# Side-chain changes in an antibody Fv against RlpA

The target was the bacterial probable endolytic peptidoglycan transglycosylase RlpA: MVTSYYGKKFHGKPTSSGETFDMNGFTAAHKTLPFGTRLKVTNEDNGKTVTVRVNDRGPFKAGRDLDLSYGAAKKIGLIAAGVKTLKVEILE

The starting Fv, with heavy (H:) and light (L:) chains each numbered sequentially, was: VH: EVKLHQSGAELVNPGASVKISCKAPGYTGDYNEYEWVKQRPGHGLEWIGEIYPYYGDTNYNEKFKDKATFTADTSSNTAYMQLSSLTSDDSAVYYCAKFFFDYWGQGTTVTVSS VL: DIELTQSPSSMYASLGERVTITCKASQDINRYLNWFQQKPGKSPKTLIYHADNLEDGVPSRFSGSGSGQDYSLIISSLEFEDMGIYYCLQYDSLPDTFGGGTKLELK

Computed backbone of the complex, before any changes:
């Protein structure tokens, strides 16, 4: 999945699921996955992983598949790259 | 390694304006803000405000609303802060930061002379 | 605006000493507080984010704690390189605000 992240602009505001966005949490936005879906996201360049919960809709920018919270992106070293193709596994 | 590069020191007359640049080479994060911070001796760190280049939004600390103006050029990954109507109170080191303070510029010293 | 009051404003401490710096907010800031270190002649850097999360590359002798209005930065065993000024920042509501700083010097 082509993955980016979002943070402070939306911090403290409702997500599409209605919960308050916490930029330091481990959450994600996806266009169609059910809210509450758990994803294991792996940055294969550094081997770091994070598990996130889908609580929002988007990204709506063309060519983007997933947006992580700032905290999740920080966990896997995505911040400086900004956008990267990452391995994503849906967890049961 | 990520490094923010700010423009060089400025020595200016009262009443003039300056424009400080902050370049973020190698970044591709479209949603990310630039933060601007002032540091005077005896005043610590003060948040001036932020710009979200992708969204075209700004937030200014009310104390600086008539002093600072933020712009950005997304094609060059560069943010700008213009300071207007300079007085001795504006003499300070000014920092930019990105990714919610994960990365800081080296600072730009502005000295307002008489 | 949310006011952050840091204590002490300055202090002397000995190598190996446990150092505690506090930051009190004028209202509940829901743990949306970061700690920064500024060494002499350098830009600030993040030590602790979201009250108690240690930034990558920061020594484990640093820790954060707190909730509501009351937050602390702790250095378990002071080292020479820890001299500088420490700032807290709240981002619970705009404008973001910094504490007044705590200058830490060797005794």
């Amino acid at each position: 999945m082509v993955t980016s992240y979002y943070g402070k602009k939306f911090h403290g505001k409702p997500t599409s699921s209605g919960e308050t966005f916490d930029m330091n949490g481990f959450t994600a936005a996806h266009k169609t996955l059910p809210f509450g879906t758990r994803l294991k996201v792996t940055n294969e360049d550094n081997g770091k992983t994070v598990t996130v919960r889908v609580n929002d809709r988007g990204p709506f920018k063309a060519g983007r598949d997933l947006d992580l919270s700032y905290g999740a992106a920080k966990k896997i070293g995505l911040i400086a790259a900004g956008v990267k193709t990452l391995k994503v596994e849906i967890l049961e | 390694e990520v490094k923010l590069h700010q423009s060089g020191a400025e020595l200016v007359n009262p009443g003039a304006s300056v424009k400080i640049s902050c370049k973020a080479p190698g970044y591709t994060g479209d949603y990310n803000e630039y933060e601007w911070v002032k540091q005077r001796p005896g005043h610590g760190l003060e948040w001036i405000g932020e710009i979200y280049p992708y969204y075209g939004d700004t937030n200014y600390n009310e104390k600086f609303k008539d002093k600072a103006t933020f712009t950005a050029d997304t094609s060059s990954n560069t943010a700008y802060m213009q300071l207007s109507s300079l007085t001795s109170d504006d003499s300070a080191v000014y920092y930019c930061a990105k990714f919610f303070f994960d990365y800081w510029g080296q600072g730009t010293t502005v000295t307002v002379s008489s | 605006d949310i006011e952050l009051t840091q204590s002490p404003s300055s202090m002397y401490a000995s190598l190996g000493e446990r150092v505690t710096i506090t930051c009190k907010a004028s209202q509940d800031i829901n743990r949306y507080l970061n700690w920064f270190q500024q060494k002499p002649g350098k830009s600030p850097k993040t030590l602790i984010y979201h009250a108690d999360n240690l930034e990558d590359g920061v020594p484990s002798r640093f820790s954060g704690s707190g909730s509501g209005q009351d937050y602390s930065l702790i250095i378990s065993s002071l080292e020479f390189e820890d001299m500088g000024i420490y700032y807290c920042l709240q981002y619970d509501s705009l404008p973001d605000t910094f504490g007044g700083g705590t200058k830490l010097e060797l005794k």

All structures and binding changes here came from a model's predictions, not from measurements.

## Trial 1: L:Tyr49 to Gln and L:Asp92 to Lys

When L:Tyr49 to Gln and L:Asp92 to Lys were introduced, the predicted complex was tighter, and this became the working design. At framework position L:49, tyrosine had rested against target Lys74, whereas glutamine packed against target Tyr70 and hydrogen-bonded to it, while H:Phe99 lost its backbone bond there. L:92, in CDR-L3, made no lasting contact either way. The new polar contact plausibly helped, but the pair's effects were not separated.

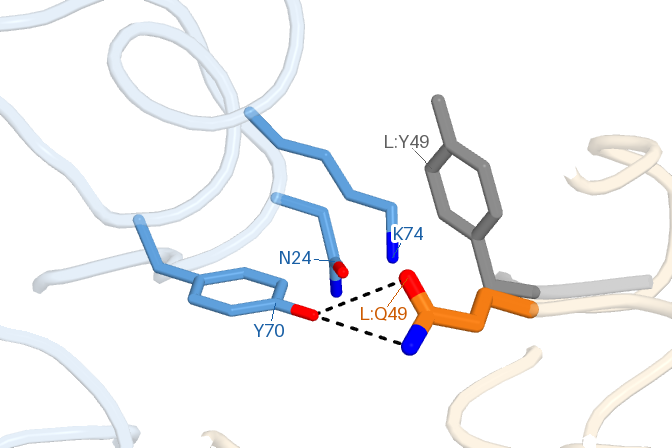
L:Tyr49 to Gln, with the old side chain gray, the new one orange, and target Asn24, Tyr70 and Lys74 blue. In every panel, a dashed line is a polar contact in that particular model; a bond that most other predictions lack is treated as absent in the text.

## Trial 2: H:Asp102 to Glu and L:Gln49 to Tyr

In this model, H:Asp102 to Glu with L:Gln49 to Tyr appeared to leave the binder worse at binding, so neither was kept. The longer acid in CDR-H3 retained its hydrogen bond to target Tyr70 and salt bridge to Lys74. L:49 gave up its own bond to Tyr70, making it the likelier culprit.

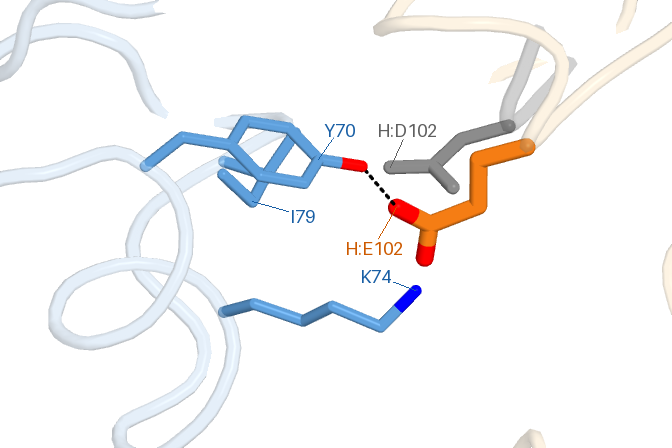
H:Asp102 to Glu beside target Tyr70, Lys74 and Ile79.

## Trial 3: H:Tyr55 to Glu and L:Tyr91 to Leu

In the variant with H:Tyr55 to Glu and L:Tyr91 to Leu, the modelled interaction was greatly weakened, and the pair was dropped. H:Tyr55 in CDR-H2 had lain against target Lys9 and Phe10. L:Tyr91 in CDR-L3 had touched target His11 and Met23 and hydrogen-bonded to Asn24. The variant could not be placed reliably, so its contacts were unknown.

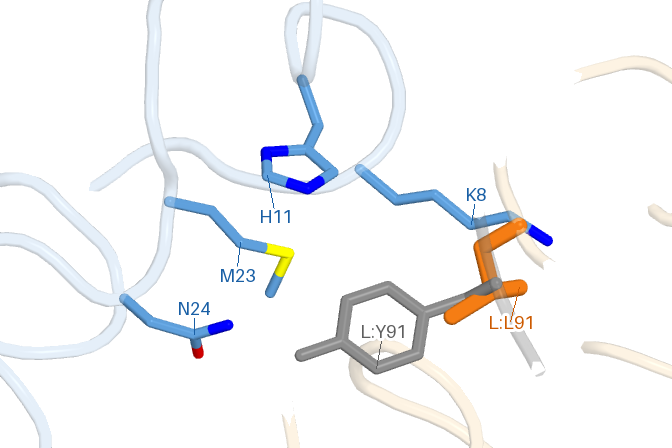
L:Tyr91 to Leu with target Lys8, His11, Met23 and Asn24.

## Trial 4: H:Thr58 to Ser and L:Leu94 to Lys

Predicted affinity for H:Thr58 to Ser with L:Leu94 to Lys went up, and both joined the working design. H:58, in CDR-H2, had no steady contact before or after. In CDR-L3, the new lysine sat near target Lys8, where like charges would normally repel. The contacts did not explain the gain.

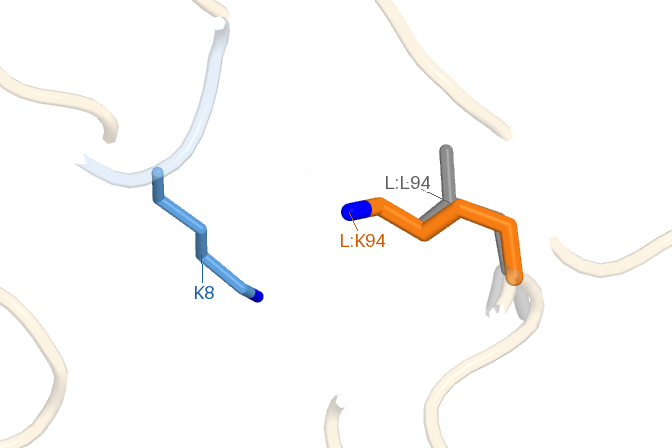
L:Leu94 to Lys near target Lys8.

## Trial 5: L:Tyr91 to Leu

Here L:Tyr91 to Leu was examined alone. Predicted binding was sharply diminished, and tyrosine stayed. Again no dependable pose emerged. Leucine has neither the flat ring that had met target His11, Met23 and Asn24 nor a group to hydrogen-bond with Asn24. This change could therefore have accounted for trial 3 by itself.

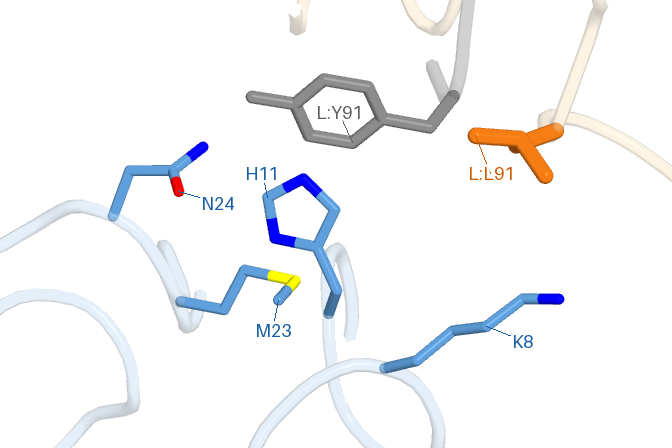
L:Tyr91 to Leu among target Lys8, His11, Met23 and Asn24.

## Trial 6: L:Tyr91 to His

L:Tyr91 to His was predicted to be strongly affinity-lowering and was discarded. Histidine still packed on target His11 and Met23 but lost Asn24, and L:Gln49 lost its bond to target Tyr70. A smaller ring apparently could not replace tyrosine's reach and hydrogen bond.

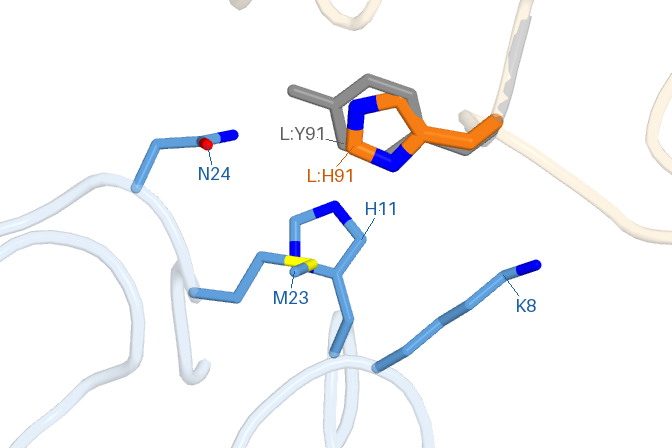
L:Tyr91 to His with target Lys8, His11, Met23 and Asn24.

## Trial 7: H:Tyr52 to Phe and H:Phe99 to Gly

With H:Tyr52 to Phe and H:Phe99 to Gly, the predicted complex was about as tight as before, and the working design stood. In CDR-H2, phenylalanine lost the hydrogen bond to the target Lys9 backbone but packed on both Lys8 and Lys9. In CDR-H3, glycine gave up target Ile79 and only grazed Tyr70. H:Tyr27 picked up Ile79 and bonded to target Tyr5, possibly compensating.

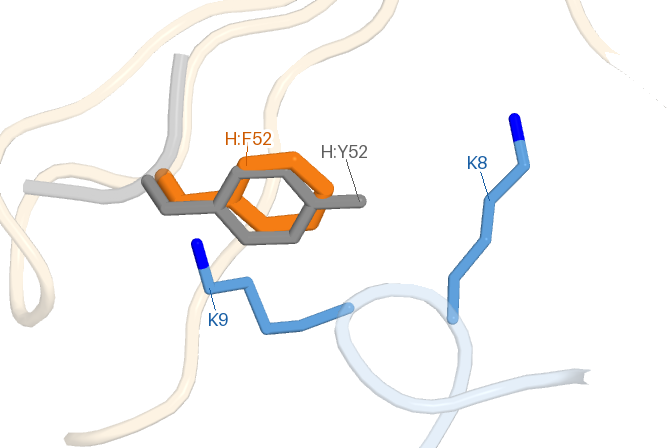
H:Tyr52 to Phe against target Lys8 and Lys9.

## Trial 8: L:Gln49 to Tyr and L:Lys94 to Tyr

L:Gln49 to Tyr with L:Lys94 to Tyr appeared to leave the modelled binder much worse at binding, and both were rejected. L:Tyr94 replaced the like-charge pairing with packing on target Lys8, which looked favorable. However, L:49 again lost its bond to target Tyr70, and H:Glu33 and L:Tyr32 lost packing on target Lys8 and Asp22, respectively.

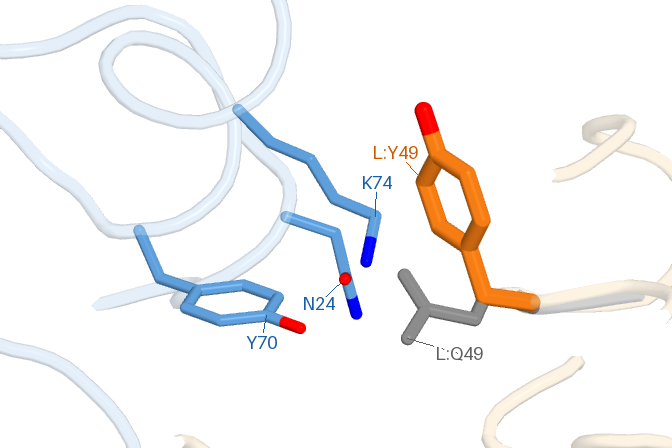
L:Gln49 to Tyr near target Asn24, Tyr70 and Lys74.

## Trial 9: H:Tyr52 to Ile

In the H:Tyr52 to Ile variant, the computed interaction was severely weakened, so tyrosine remained. Isoleucine lost both the packing and the backbone hydrogen bond at target Lys9. Since phenylalanine had been tolerated in trial 7's pair, the ring probably mattered more than the hydroxyl. An aromatic face suits the long hydrocarbon stem of a lysine.

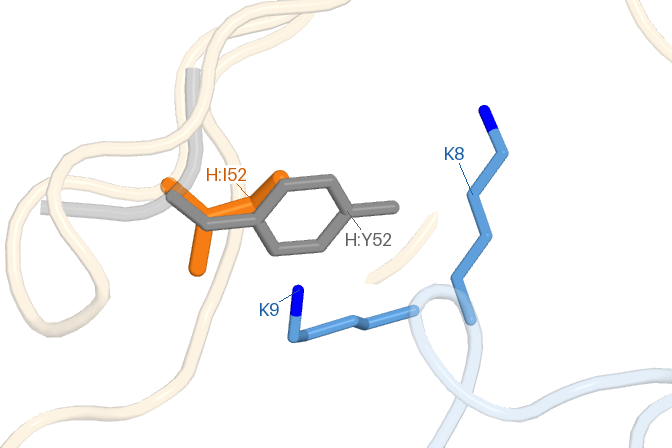
H:Tyr52 to Ile beside target Lys8 and Lys9.

## Trial 10: H:Thr28 to Leu and H:Asn32 to Ser

Predicted affinity for H:Thr28 to Leu with H:Asn32 to Ser, both in CDR-H1, went down, and the pair was set aside. Threonine had only brushed target Val83, while leucine packed on Ala80. The shorter serine lost asparagine's hydrogen bond to Tyr5 on a target strand. That loss may have outweighed the added packing and new H:Asp30 salt bridges to target Lys61 and Arg64.

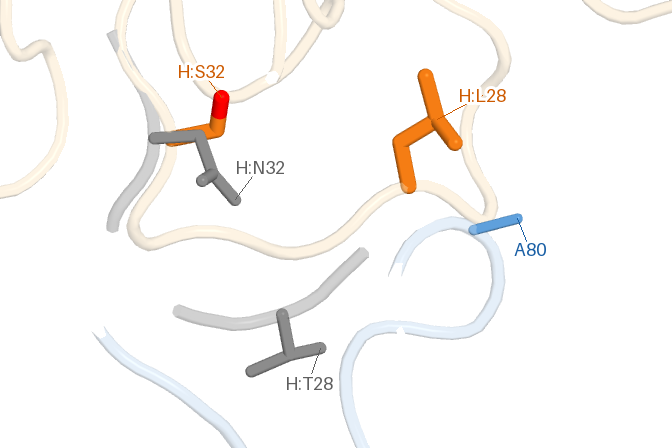
H:Thr28 to Leu and H:Asn32 to Ser near target Ala80, with the old binder laid onto the new pose.

## Trial 11: H:Phe99 to Trp and H:Phe100 to Ser

Next came H:Phe99 to Trp and H:Phe100 to Ser in CDR-H3. Modelled binding was greatly diminished, and neither was retained. Tryptophan kept target Ile79 and added Tyr5 and Tyr70. H:Phe100 had spanned target Lys8, Met23 and Tyr70, but serine touched only Met23, and several light-chain contacts vanished. Extra bulk at H:99 seemingly could not replace the neighboring ring.

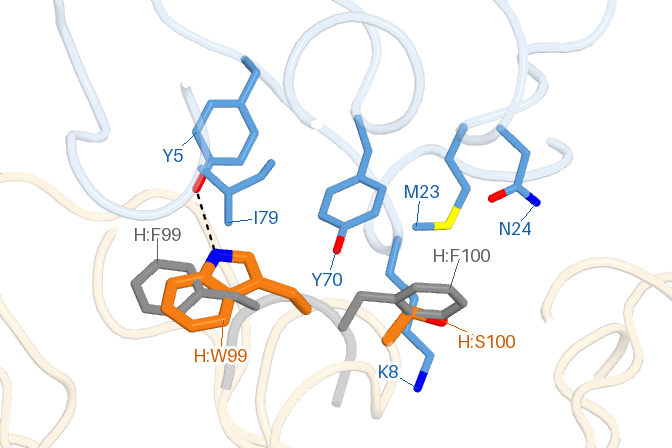
H:Phe99 to Trp and H:Phe100 to Ser amid target Tyr5, Lys8, Met23, Tyr70 and Ile79.

## Trial 12: L:Asn53 to Glu

L:Asn53 to Glu came out as affinity-enhancing in the prediction and entered the working design. Neither side chain at this CDR-L2 position made steady contact. Longer-range attraction to a lysine-rich target surface was conceivable, but no contact accounted for the gain.

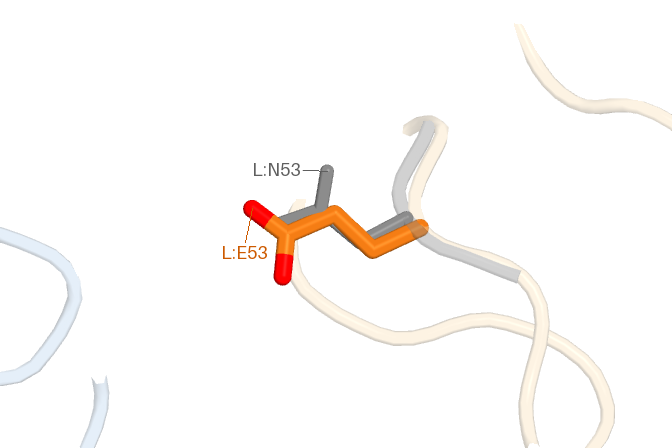
L:Asn53 to Glu, with no target residue close enough to draw.

## Trial 13: L:Gln49 to Tyr

When L:Gln49 to Tyr was introduced alone, the predicted complex was far weaker, so glutamine stayed. Tyrosine again traded the hydrogen bond to target Tyr70 for packing on Lys74, and a new bond from H:Asp102 to Tyr70 did not make up for it. This isolated the preference hinted at in trials 1, 2 and 8: the slim, flexible amide apparently suited this spot better than a ring.

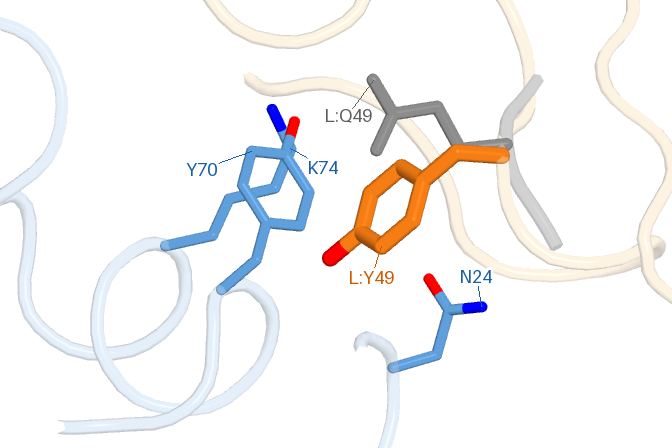
L:Gln49 to Tyr beside target Asn24, Tyr70 and Lys74.

## Trial 14: H:Tyr31 to Ile and L:His50 to Ser

In the model, H:Tyr31 to Ile with L:His50 to Ser left the binder worse at binding, and the working design was unchanged. In CDR-H1, tyrosine had touched target Ser4 and Val83 and hydrogen-bonded to Arg64, whereas isoleucine met only Tyr5. In CDR-L2, serine swapped packing on target Asn24 for a hydrogen bond. L:Tyr32 and L:Gln49 also lost hydrogen bonds, so the cost could not be assigned to either change.

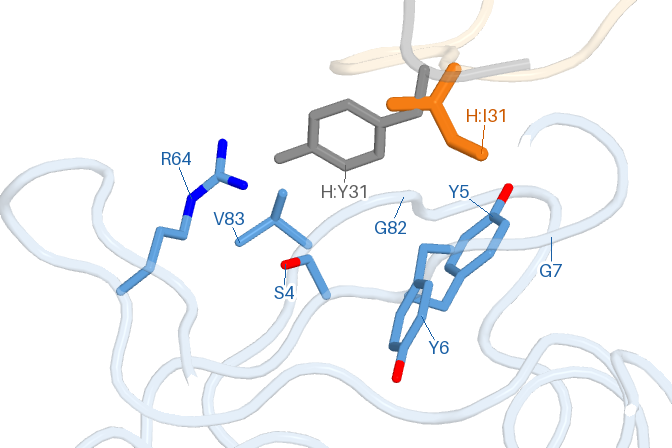
H:Tyr31 to Ile near target Ser4, Tyr5, Arg64 and Val83.

## Trial 15: H:Phe100 to Pro and L:Tyr91 to Phe

In the variant with H:Phe100 to Pro and L:Tyr91 to Phe, the predicted interaction was drastically weakened, and both were abandoned. No trustworthy pose was found. Proline removed the ring between target Lys8, Met23 and Tyr70 and would constrain the loop, while phenylalanine lacked the hydroxyl for bonding to target Asn24. Either could have been responsible.

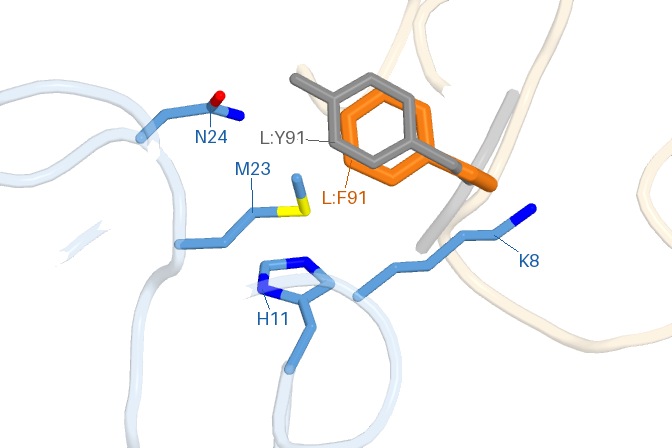
L:Tyr91 to Phe with target Lys8, His11, Met23 and Asn24.

## Trial 16: H:Tyr103 to Lys and L:Glu55 to Arg

Predicted affinity for H:Tyr103 to Lys with L:Glu55 to Arg fell steeply, and the pair was dropped. In CDR-H3, H:103 lost only a glancing contact with target Ala80. In CDR-L2, a salt bridge to target Lys74 gave way to two positive charges side by side, the more probable cause.

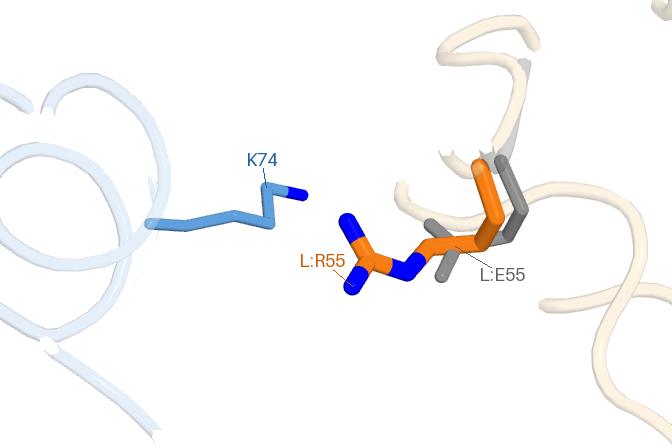
L:Glu55 to Arg next to target Lys74.

## Trial 17: H:Glu35 to Trp and H:Phe99 to Lys

Here H:Glu35 to Trp and H:Phe99 to Lys were examined. Computed binding was heavily diminished, and neither was adopted. With no reliable pose, only the chemistry offered clues. A bulky neutral ring replaced the CDR-H1 acid paired with target Lys8, and a charge replaced the ring on hydrophobic target Ile79.

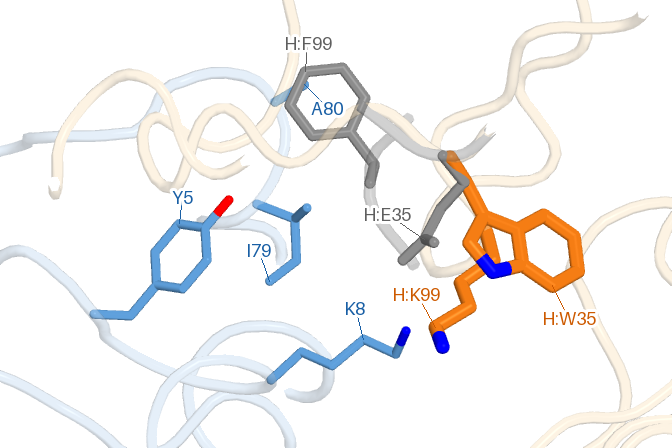
H:Glu35 to Trp and H:Phe99 to Lys near target Tyr5, Lys8, Ile79 and Ala80, with the variant laid onto the earlier design's pose.

## Trial 18: H:Phe100 to Leu and H:Phe101 to Leu

H:Phe100 to Leu with H:Phe101 to Leu was predicted to be markedly affinity-lowering and was not kept. H:Leu100 held target Lys8 and Met23 but lost Tyr70, and L:Tyr91 slipped off Met23. Its CDR-H3 neighbor H:101 lost a faint touch on target Lys8. Hydrophobicity alone seemed insufficient, although H:101 may also have supported the loop.

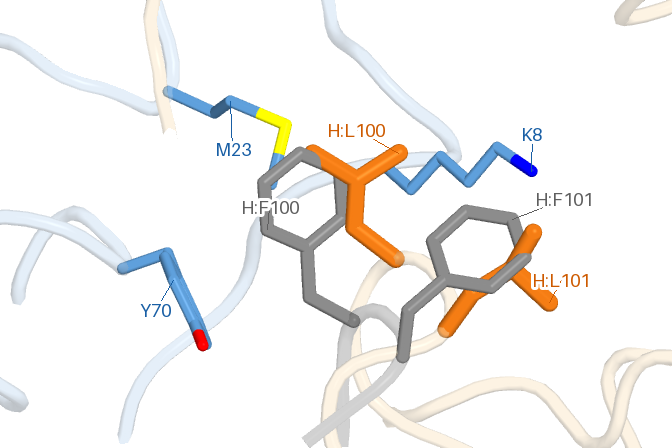
H:Phe100 to Leu and H:Phe101 to Leu near target Lys8, Met23 and Tyr70.

## The final design and what RlpA wants from a binder

The best design came from trial 12 and was predicted to bind far better than the start, with a confidently modelled interface. It carried H:Thr58 to Ser, L:Tyr49 to Gln, L:Asn53 to Glu, L:Asp92 to Lys and L:Leu94 to Lys.

Its sequence was: VH: EVKLHQSGAELVNPGASVKISCKAPGYTGDYNEYEWVKQRPGHGLEWIGEIYPYYGDSNYNEKFKDKATFTADTSSNTAYMQLSSLTSDDSAVYYCAKFFFDYWGQGTTVTVSS VL: DIELTQSPSSMYASLGERVTITCKASQDINRYLNWFQQKPGKSPKTLIQHADELEDGVPSRFSGSGSGQDYSLIISSLEFEDMGIYYCLQYKSKPDTFGGGTKLELK

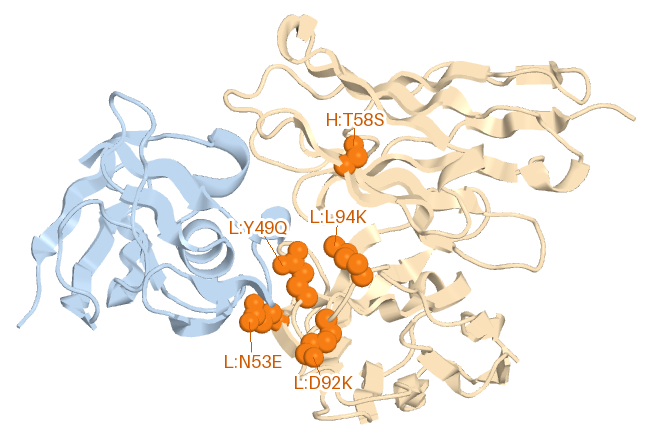
The whole final complex, with the target pale blue, the binder pale orange and side chains that differ from the start as orange spheres.

The predictions favored acids facing the target's helical lysines: H:Glu35, H:Glu50 and L:Asp96 at Lys8, H:Asp57 at Lys9, and L:Glu55 at Lys74. They favored tyrosine at L:91 for the target's His11, Met23 and Asn24, an aromatic ring at H:52 for Lys9, and glutamine at L:49 for Tyr70, each backed by a single change. Glutamate at L:53 was also preferred, without direct contact. Paired changes suggested keeping H:Phe100 between target Lys8, Met23 and Tyr70, along with H:Tyr31 and H:Asn32 by the Ser4 and Tyr5 strand.

They argued against leucine or histidine at L:91, isoleucine at H:52 and tyrosine at L:49. Less directly, they discouraged removing the H:100 ring, losing the H:35 acid or placing a positive charge at L:55.